# Side-chain changes in a minibinder against bacterial lactate dehydrogenase

Target, bacterial lactate dehydrogenase: MPRIVYFTSQNPAVSRILLEYAPADFEIVVHPIDTDDEKKISLVGDADFLLLFPGRLSGAVLKAAKNVKLIQLVSAGFDELDLELCRKLGIQVANNGGTNAQDVAEHTVALILGVYRRLVDLDKFVRTNRWDELEIGLSTHTISGKTVGIIGLGHIGRQVARLLRGFGAYLIYNDVEEAQPELERELRISRLGLVELLQSSDIVTLHVPLTEQTRHLIGRRELSHMKTTALLINTCRGQVIDEQALTSILKENRIMGAGLDVLEEEPPDINHPLLSLENVLITPHVAGVTLDTWRRRSEIIYQNMQRVWEGNDPLSPLLTL

Starting binder: MLEEKKYRTPEGYLVTYYRTKRGFMGELELPNGVMYVYTTHDLEKLEKEVMKKKEEVVRRESQ

The two are predicted to dock like this:
């Protein structure tokens, strides 16, 4: 009987939805992600598969996973997993294959609209018996006719582009790779250098993995190239932005505002300076978290486990072995 | 997924059986949040596997 050990931070009800697509005659053991390493080591020794949400596991636990054929991530992101150690141990790794791309793309648009239309402030005003805000027409914006700079044109960035075309935005992108000509035509999108993108964009949105090359990709210098009317959106990883530099720029109103689903430290300290800024909208790392996503993710998860059990490669592998 | 049967054991564990698109699923949920899950096409086999696991957990926790 194939054995899955599932480490999760999610509510049991979410876990049940993810398990609905499990193959017949599997045993699944579900443990909290914050289970200590000594216990995790005892659990993984006879596991055929590991399922992780979030994609975090220590090197000591990896070394104990001697029978594991695949580590399957529920997430797209993999920065908290030592892929080089997995390669050395002969353990295959796969992510969610972009199945959260629609969820994150919709949340990106929600952050844009949340800031542009001041949705949190206006809802709060009504609930505190304030029906009019006479200056609202001076501080709200529409997406139509704006230039959106997309940094990273992977699964999520492409879906963001598709949605924003529907809003009547003009699209530019920066990526280490040039997109296929068919995709550029479909999206009506053009590639620019990073500095030119920052100077041209009314909205800048980040969709890159966290790597040594993307850590602080947007620092003080990059922020200084942005329009004073610009909006910065981050739904990927907090460490892609130099957060001290961002805080300074926002306090000085050198850009219009920011929408952030991620921070360098999560959870943030209660006194974190970004939490006091009126031009910053923050959500608690939930861009990929919807009821709808669990079925899409569960389908690829168990397809990968079945493929690997039958001697095939997983879909969306993170390693070449 | 349709819930077919749910009960609590004398030890306080929660046992739930579901009909799924792929057959049946059985859960043994412990108070500490640990959950054992089995899937099969055979409901009688499922009930035996869940109860066998429950007995193993009870024995382990009593030591």
């Amino acid at each position: 009987m194939p054995r899955i050990v599932y480490f999760t931070s999610q509510n049991p009800a979410v876990s049940r939805i993810l398990l609905e697509y499990a193959p017949a005659d599997f045993e699944i053991v579900v443990h909290p992600i914050d289970t200590d390493d000594e216990k995790k080591i005892s659990l993984v020794g006879d596991a055929d598969f590991l399922l992780l949400f979030p994609g975090r596991l220590s090197g000591a636990v990896l070394k104990a996973a001697k029978n594991v054929k695949l580590i399957q991530l529920v997430s797209a992101g993999f920065d908290e997993l030592d892929l080089e150690l997995c390669r050395k141990l002969g353990i295959q790794v796969a992510n969610n294959g972009g199945t959260n791309a629609q969820d994150v793309a919709e949340h990106t648009v929600a952050l844009i609209l949340g800031v542009y239309r001041r949705l949190v402030d206006l809802d709060k005003f009504v609930r505190t018996n304030r029906w009019d805000e006479l200056e609202i027409g001076l501080s709200t914006h529409t997406i139509s006719g704006k230039t959106v700079g997309i940094i990273g044109l992977g699964h999520i960035g492409r879906q963001v582009a598709r949605l924003l075309r529907g809003f009547g935005a003009y699209l530019i992108y920066n990526d280490v790779e040039e997109a296929q000509p068919e995709l550029e035509r479909e999206l009506r999108i053009s590639r620019l250098g990073l500095v030119e993108l920052l100077q041209s964009s009314d909205i800048v949105t980040l969709h890159v993995p966290l790597t040594e090359q993307t850590r602080h990709l947007i620092g003080r210098r990059e922020l200084s190239h942005m329009k004073t009317t610009a909006l910065l959106i981050n739904t990927c990883r907090g460490q892609v932005i130099d957060e001290q530099a961002l805080t300074s720029i926002l306090k000085e109103n050198r850009i219009m505002g920011a929408g952030l689903d991620v921070l360098e430290e999560e959870p943030p300290d209660i006194n974190h300076p970004l939490l006091s800024l009126e031009n910053v909208l923050i959500t608690p790392h939930v861009a990929g978290v919807t009821l709808d996503t669990w079925r899409r993710r569960s389908e690829i998860i168990y397809q990968n486990m079945q493929r690997v059990w039958e001697g095939n490669d997983p879909l969306s592998p993170l390693l070449t072995l | 997924m349709l819930e077919e049967k749910k009960y609590r054991t004398p030890e306080g564990y929660l046992v739930t059986y579901y009909r799924t698109k792929r057959g049946f699923m059985g859960e043994l949920e412990l108070p500490n949040g640990v959950m054992y899950v089995y899937t099969t096409h055979d409901l009688e086999k499922l009930e035996k596997e869940v109860m066998k696991k429950k007995e193993e957990v009870v024995r382990r926790e009593s030591q």

Every structure and outcome described here was predicted by computation, and none was measured.

## Tyr38 to Lys and His41 to Tyr

Changing binder Tyr38 to Lys and His41 to Tyr gave a variant about as likely to bind, by the model, as the starting design, which remained the template. On the binder's fourth strand, Tyr38 had rested against target Glu27 and hydrogen-bonded to it. Lys formed a salt bridge there instead, plausibly an even trade. At loop position 41, Tyr lay against target Ala24 just as His had.

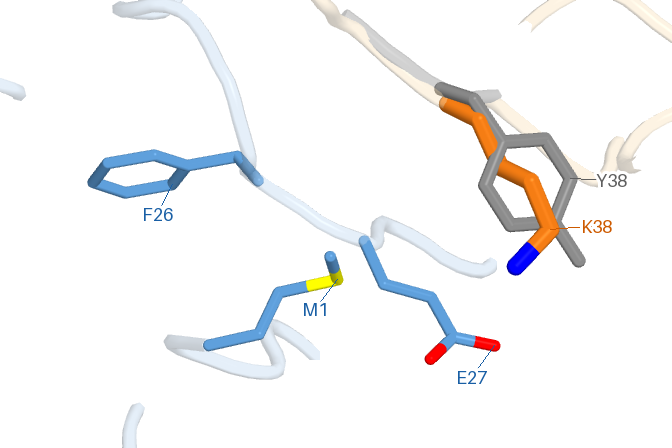
Tyr38 to Lys near target Met1, Phe26 and Glu27, with the old side chain gray, the new one orange and target residues blue. Dashes in these pictures mark polar contacts in a single prediction; the text follows the consensus of the predictions, so the two can differ.

## Tyr38 to Gly

With Tyr38 changed to Gly, the binder underperformed the template in silico by a wide margin. It could not be placed reliably on the target, so any explanation is an inference. Gly has no side chain to offer target Glu27, and its flexibility may also have loosened a strand that paired with the target's backbone.

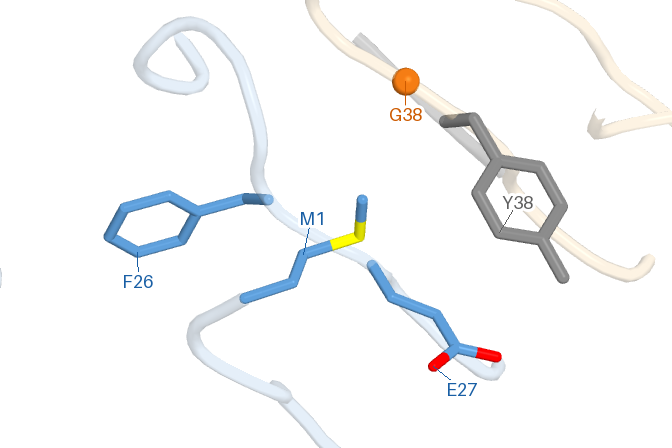
Tyr38 to Gly, laid onto the template's pose, with target Met1, Phe26 and Glu27.

## Arg22 to Val and Lys54 to Tyr

Together, Arg22 to Val and Lys54 to Tyr roughly matched the template in silico and were not kept. Binder loop residue Arg22 had leaned on target Tyr21 and hydrogen-bonded to its backbone. Val, whose side chain cannot donate such a bond, made a nonpolar contact with target Pro23 instead. Position 54, in the binder's helix, had no lasting contact with the target as either residue.

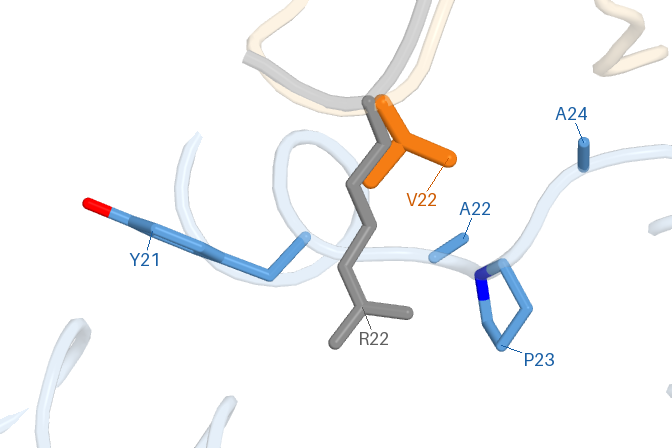
Arg22 to Val beside target Tyr21, Ala22, Pro23 and Ala24.

## Thr39 to Leu

Thr39 to Leu made the design less likely to bind, by the model, and the template stood. From the fourth strand, Thr39 had hydrogen-bonded to the backbone of target Pro23, Asp25 and Phe26. Leu lacks a hydroxyl and may have suited this loop poorly, although the predicted complex was too uncertain to show how.

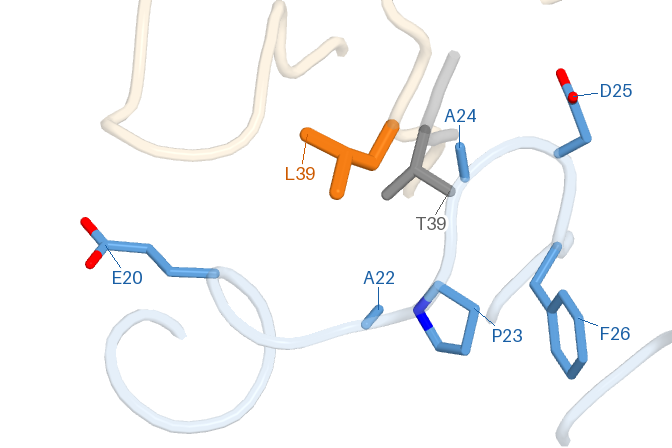
Thr39 to Leu with target Glu20 and Ala22 through Phe26.

## Glu29 to Arg and Thr39 to Leu

The variant combining Glu29 to Arg with Thr39 to Leu underperformed in silico and was dropped. Glu29, on the binder's third strand, had formed a salt bridge with target Arg16, so Arg could have turned attraction into repulsion. However, no dependable binding geometry emerged, and Leu39 had been unfavorable alone, leaving the effect of the charge reversal unknown.

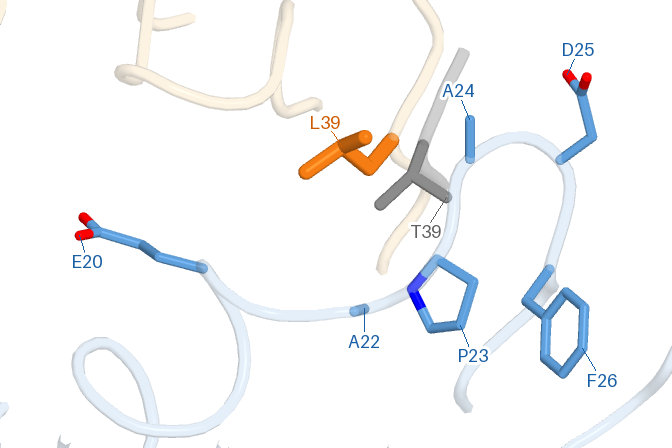
Thr39 to Leu in the paired variant, near target Glu20 and Ala22 through Phe26.

## Thr40 to Lys

By the model, Thr40 to Lys left the binder far less likely to bind than the template. Thr40, on the fourth strand, had hydrogen-bonded to target Asp25. Lys might seem a natural partner for that acid, yet the variant found no well-defined position on the target. The contacts did not explain so large a loss.

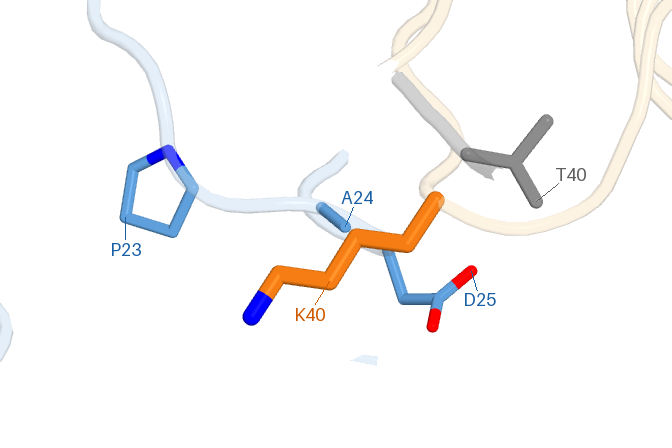
Thr40 to Lys, superimposed on the template's pose, with target Pro23, Ala24 and Asp25.

## Arg22 to Val

On its own, Arg22 to Val underperformed the template in silico. The binder's placement became uncertain, perhaps because its loop lost hold of target Tyr21. The same change had been tolerated alongside Lys54 to Tyr, which suggests compensation by Tyr54, but no target contact accounted for the difference.

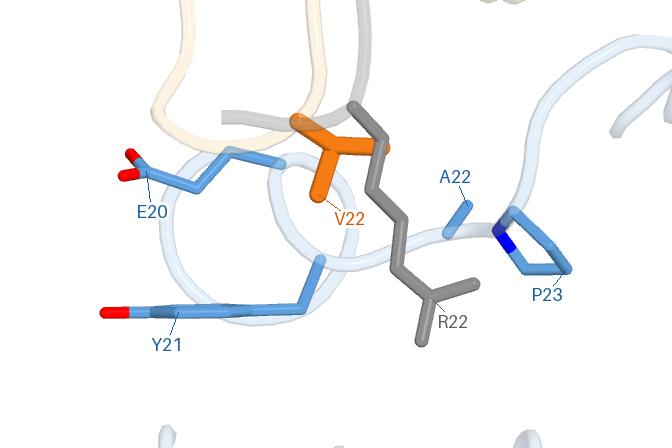
Arg22 to Val near target Glu20, Tyr21, Ala22 and Pro23.

## Val34 to Ile

Changing Val34 to Ile made no appreciable difference in silico, so the template kept Val. Both residues sat against target His31 from the fourth strand, while binder Val37 lost contact with target Leu19 in the variant. Val and Ile are both beta-branched and well suited to strands, and the extra carbon apparently added little.

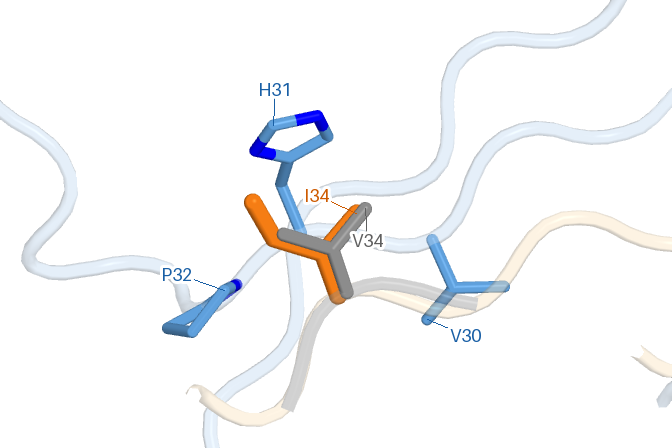
Val34 to Ile beside target Val30, His31 and Pro32.

## Thr39 to Tyr

The Thr39 to Tyr variant was about as likely to bind as the template, by the model, and was not carried forward. Tyr gave up the hydrogen bonds to the target loop's backbone and lay against target Ala22 and Ala24. Elsewhere, binder Glu4 gained a salt bridge with target Arg16, and binder Arg22 a hydrogen bond to the backbone of target Glu20. These gains may have offset the lost bonds in a way that Leu could not.

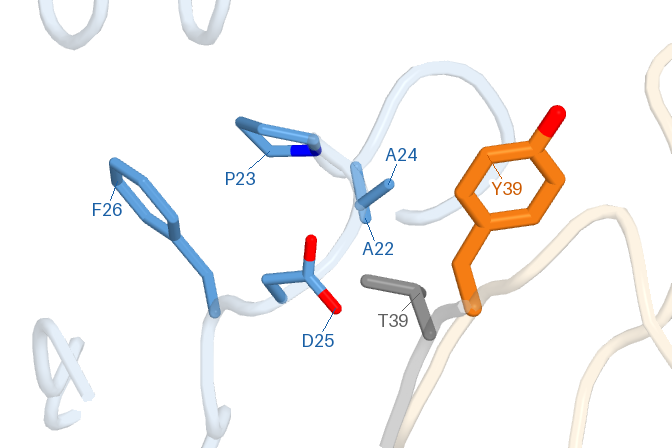
Thr39 to Tyr with target Ala22 through Phe26.

## Thr39 to Gly

Thr39 to Gly underperformed the template in silico, and its arrangement on the target was unresolved. Gly offers neither the hydroxyl of Thr nor the broad ring of Tyr. Taken with the Leu result, this suggested that the position needed either hydrogen bonding or an aromatic surface against the target loop.

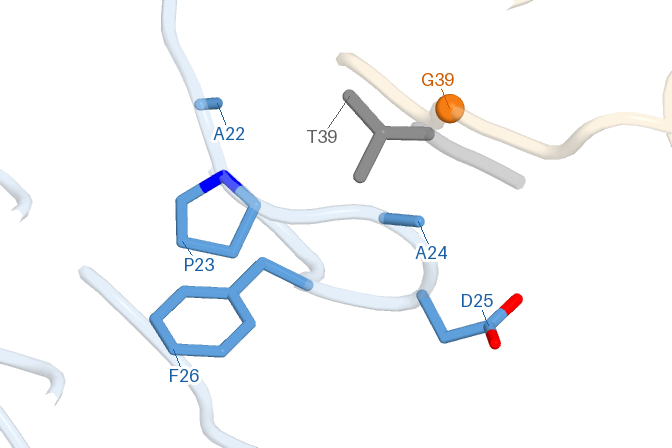
Thr39 to Gly alongside target Ala22 through Phe26.

## Thr40 to Asp

With Thr40 changed to Asp, the design was more likely to bind, by the model, and became the template. Asp40 lost the hydrogen bond to target Asp25 and made no persistent contact of its own, while binder Thr39 lost its bonds to target Pro23 and Asp25. At the strand's other end, binder Gly33 gained a backbone hydrogen bond to target His31, and binder Val34 reached target Leu43. Binder Met25 also met target Glu20.

One reading is that repulsion from target Asp25 nudged the binder into a better overall fit, whereas Lys, with the opposite charge, disturbed it. A residue can evidently matter without touching the target.

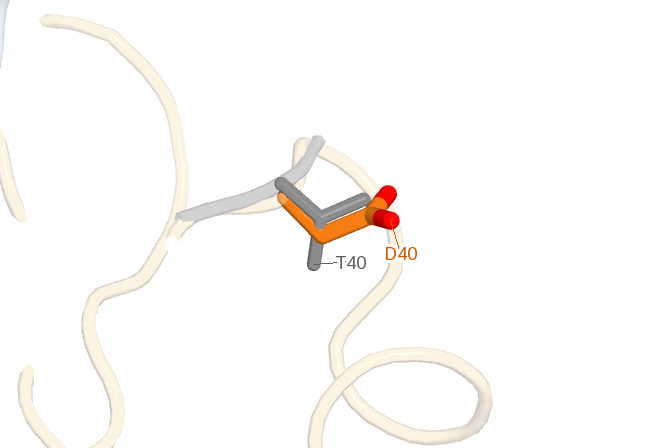
Thr40 to Asp, with the old binder laid onto the new pose and no target residue near enough to draw.

## Glu4 to Asp and Tyr38 to His

Against the Asp40 template, Glu4 to Asp with Tyr38 to His underperformed in silico, and neither change was retained. Binder loop residue Glu4 had only grazed target Arg16, and the shorter Asp held no stable contact. His38 lost both the hydrogen bond and the packing that Tyr had made with target Glu27. That loss would fit the earlier Gly38 result, though the two changes were not tested separately.

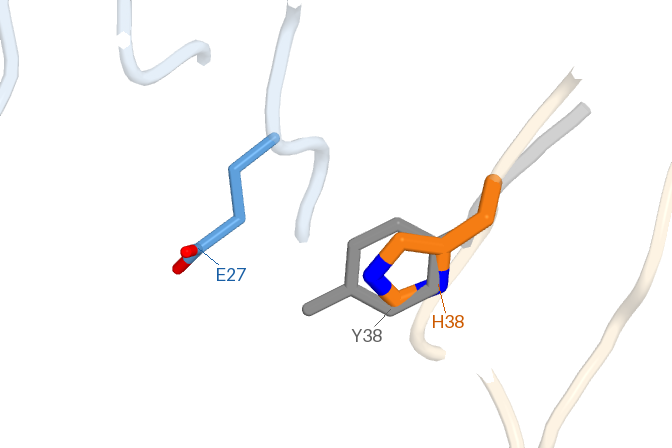
Tyr38 to His with target Glu27.

## Lys21 to Arg and Asn32 to Asp

A variant carrying Lys21 to Arg and Asn32 to Asp, both in binder loops, outperformed the template in silico and replaced it. Asn32 had merely brushed target His31 and Lys39, whereas Asp formed a salt bridge with that lysine. Lys21 had made a backbone hydrogen bond to target Glu20, while Arg sat near target Arg295, a normally unfavorable pairing of like charges. The salt bridge is the easier gain to rationalize, but the result belonged to the pair.

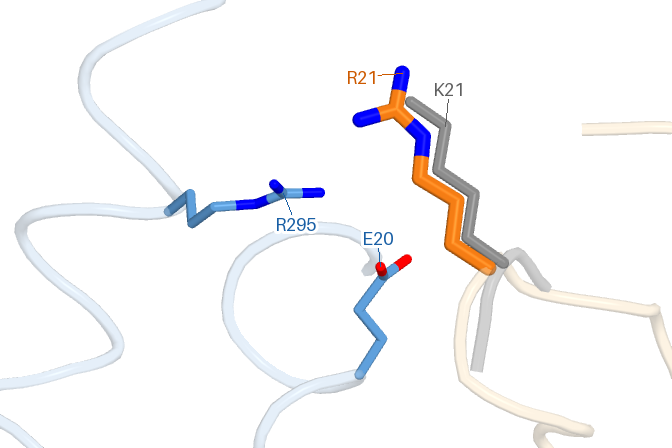
Lys21 to Arg near target Glu20 and Arg295.

## Arg21 to Ala

Arg21 to Ala performed on a par with the template in silico, so Arg stayed. Ala removed the positive charge near target Arg295 and made only glancing contact with target Glu20. The long side chain therefore seemed dispensable, indirect support for a contribution from binder Asp32 in the preceding variant.

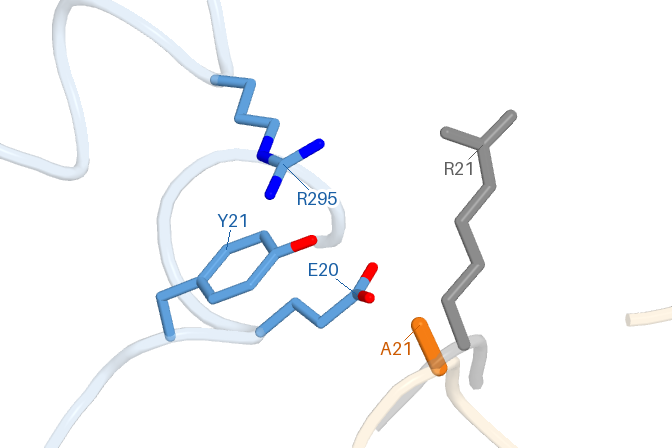
Arg21 to Ala with target Glu20, Tyr21 and Arg295.

## Glu49 to Lys

Glu49 to Lys made the binder more likely to bind, by the model, and was adopted. From the binder's helix, Glu49 had scarcely reached target Met1. Lys instead hydrogen-bonded to the backbone of target Ala24. Its amine can donate to a carbonyl oxygen, as a carboxylate cannot, which probably gave the helix a hold on this loop.

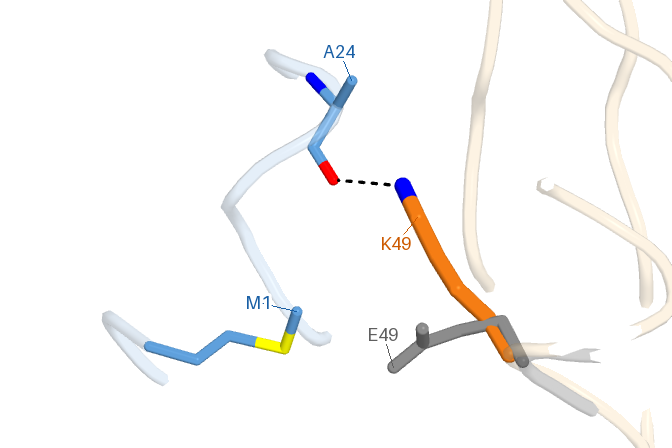
Glu49 to Lys near target Met1 and Ala24.

## The design with Arg21, Asp32, Asp40 and Lys49

The best design overall carried Lys21 to Arg, Asn32 to Asp, Thr40 to Asp and Glu49 to Lys, and it far outperformed the starting binder in silico.

Its sequence: MLEEKKYRTPEGYLVTYYRTRRGFMGELELPDGVMYVYTDHDLEKLEKKVMKKKEEVVRRESQ

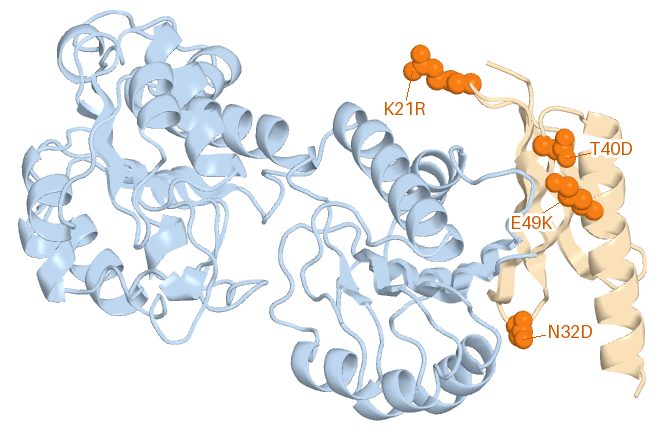
The whole final complex, with the target pale blue, the binder pale orange and side chains that differ from the start as orange spheres.

## What this target wants from a binder

The predictions favored a binder strand paired with a target strand, with binder Met35 and Val37 bonding backbone to backbone with target Val30 and Ile28. Nonpolar side chains surrounded this pairing: binder Met25 and Val37 against target Leu19, and binder Val34 against target Leu43. Of these positions only 34 was varied, and it accepted Ile.

Around that core, the favored design supplied polar partners. Target Arg16 met binder Glu4, Tyr18 and Glu27, target Lys39 met an acid at binder position 32, and target Glu27 met binder Tyr38 and Lys53. Position 38 appeared to need a long side chain able to bond with that glutamate, as Tyr and Lys did. Near the target loop from Ala22 to Phe26, the predictions favored Thr or Tyr at binder position 39, Asp at 40 and Lys at 49.

They weighed most heavily against Gly at binder position 38 and Lys at 40, and also against Leu or Gly at 39 and against Val at 22 as a lone change.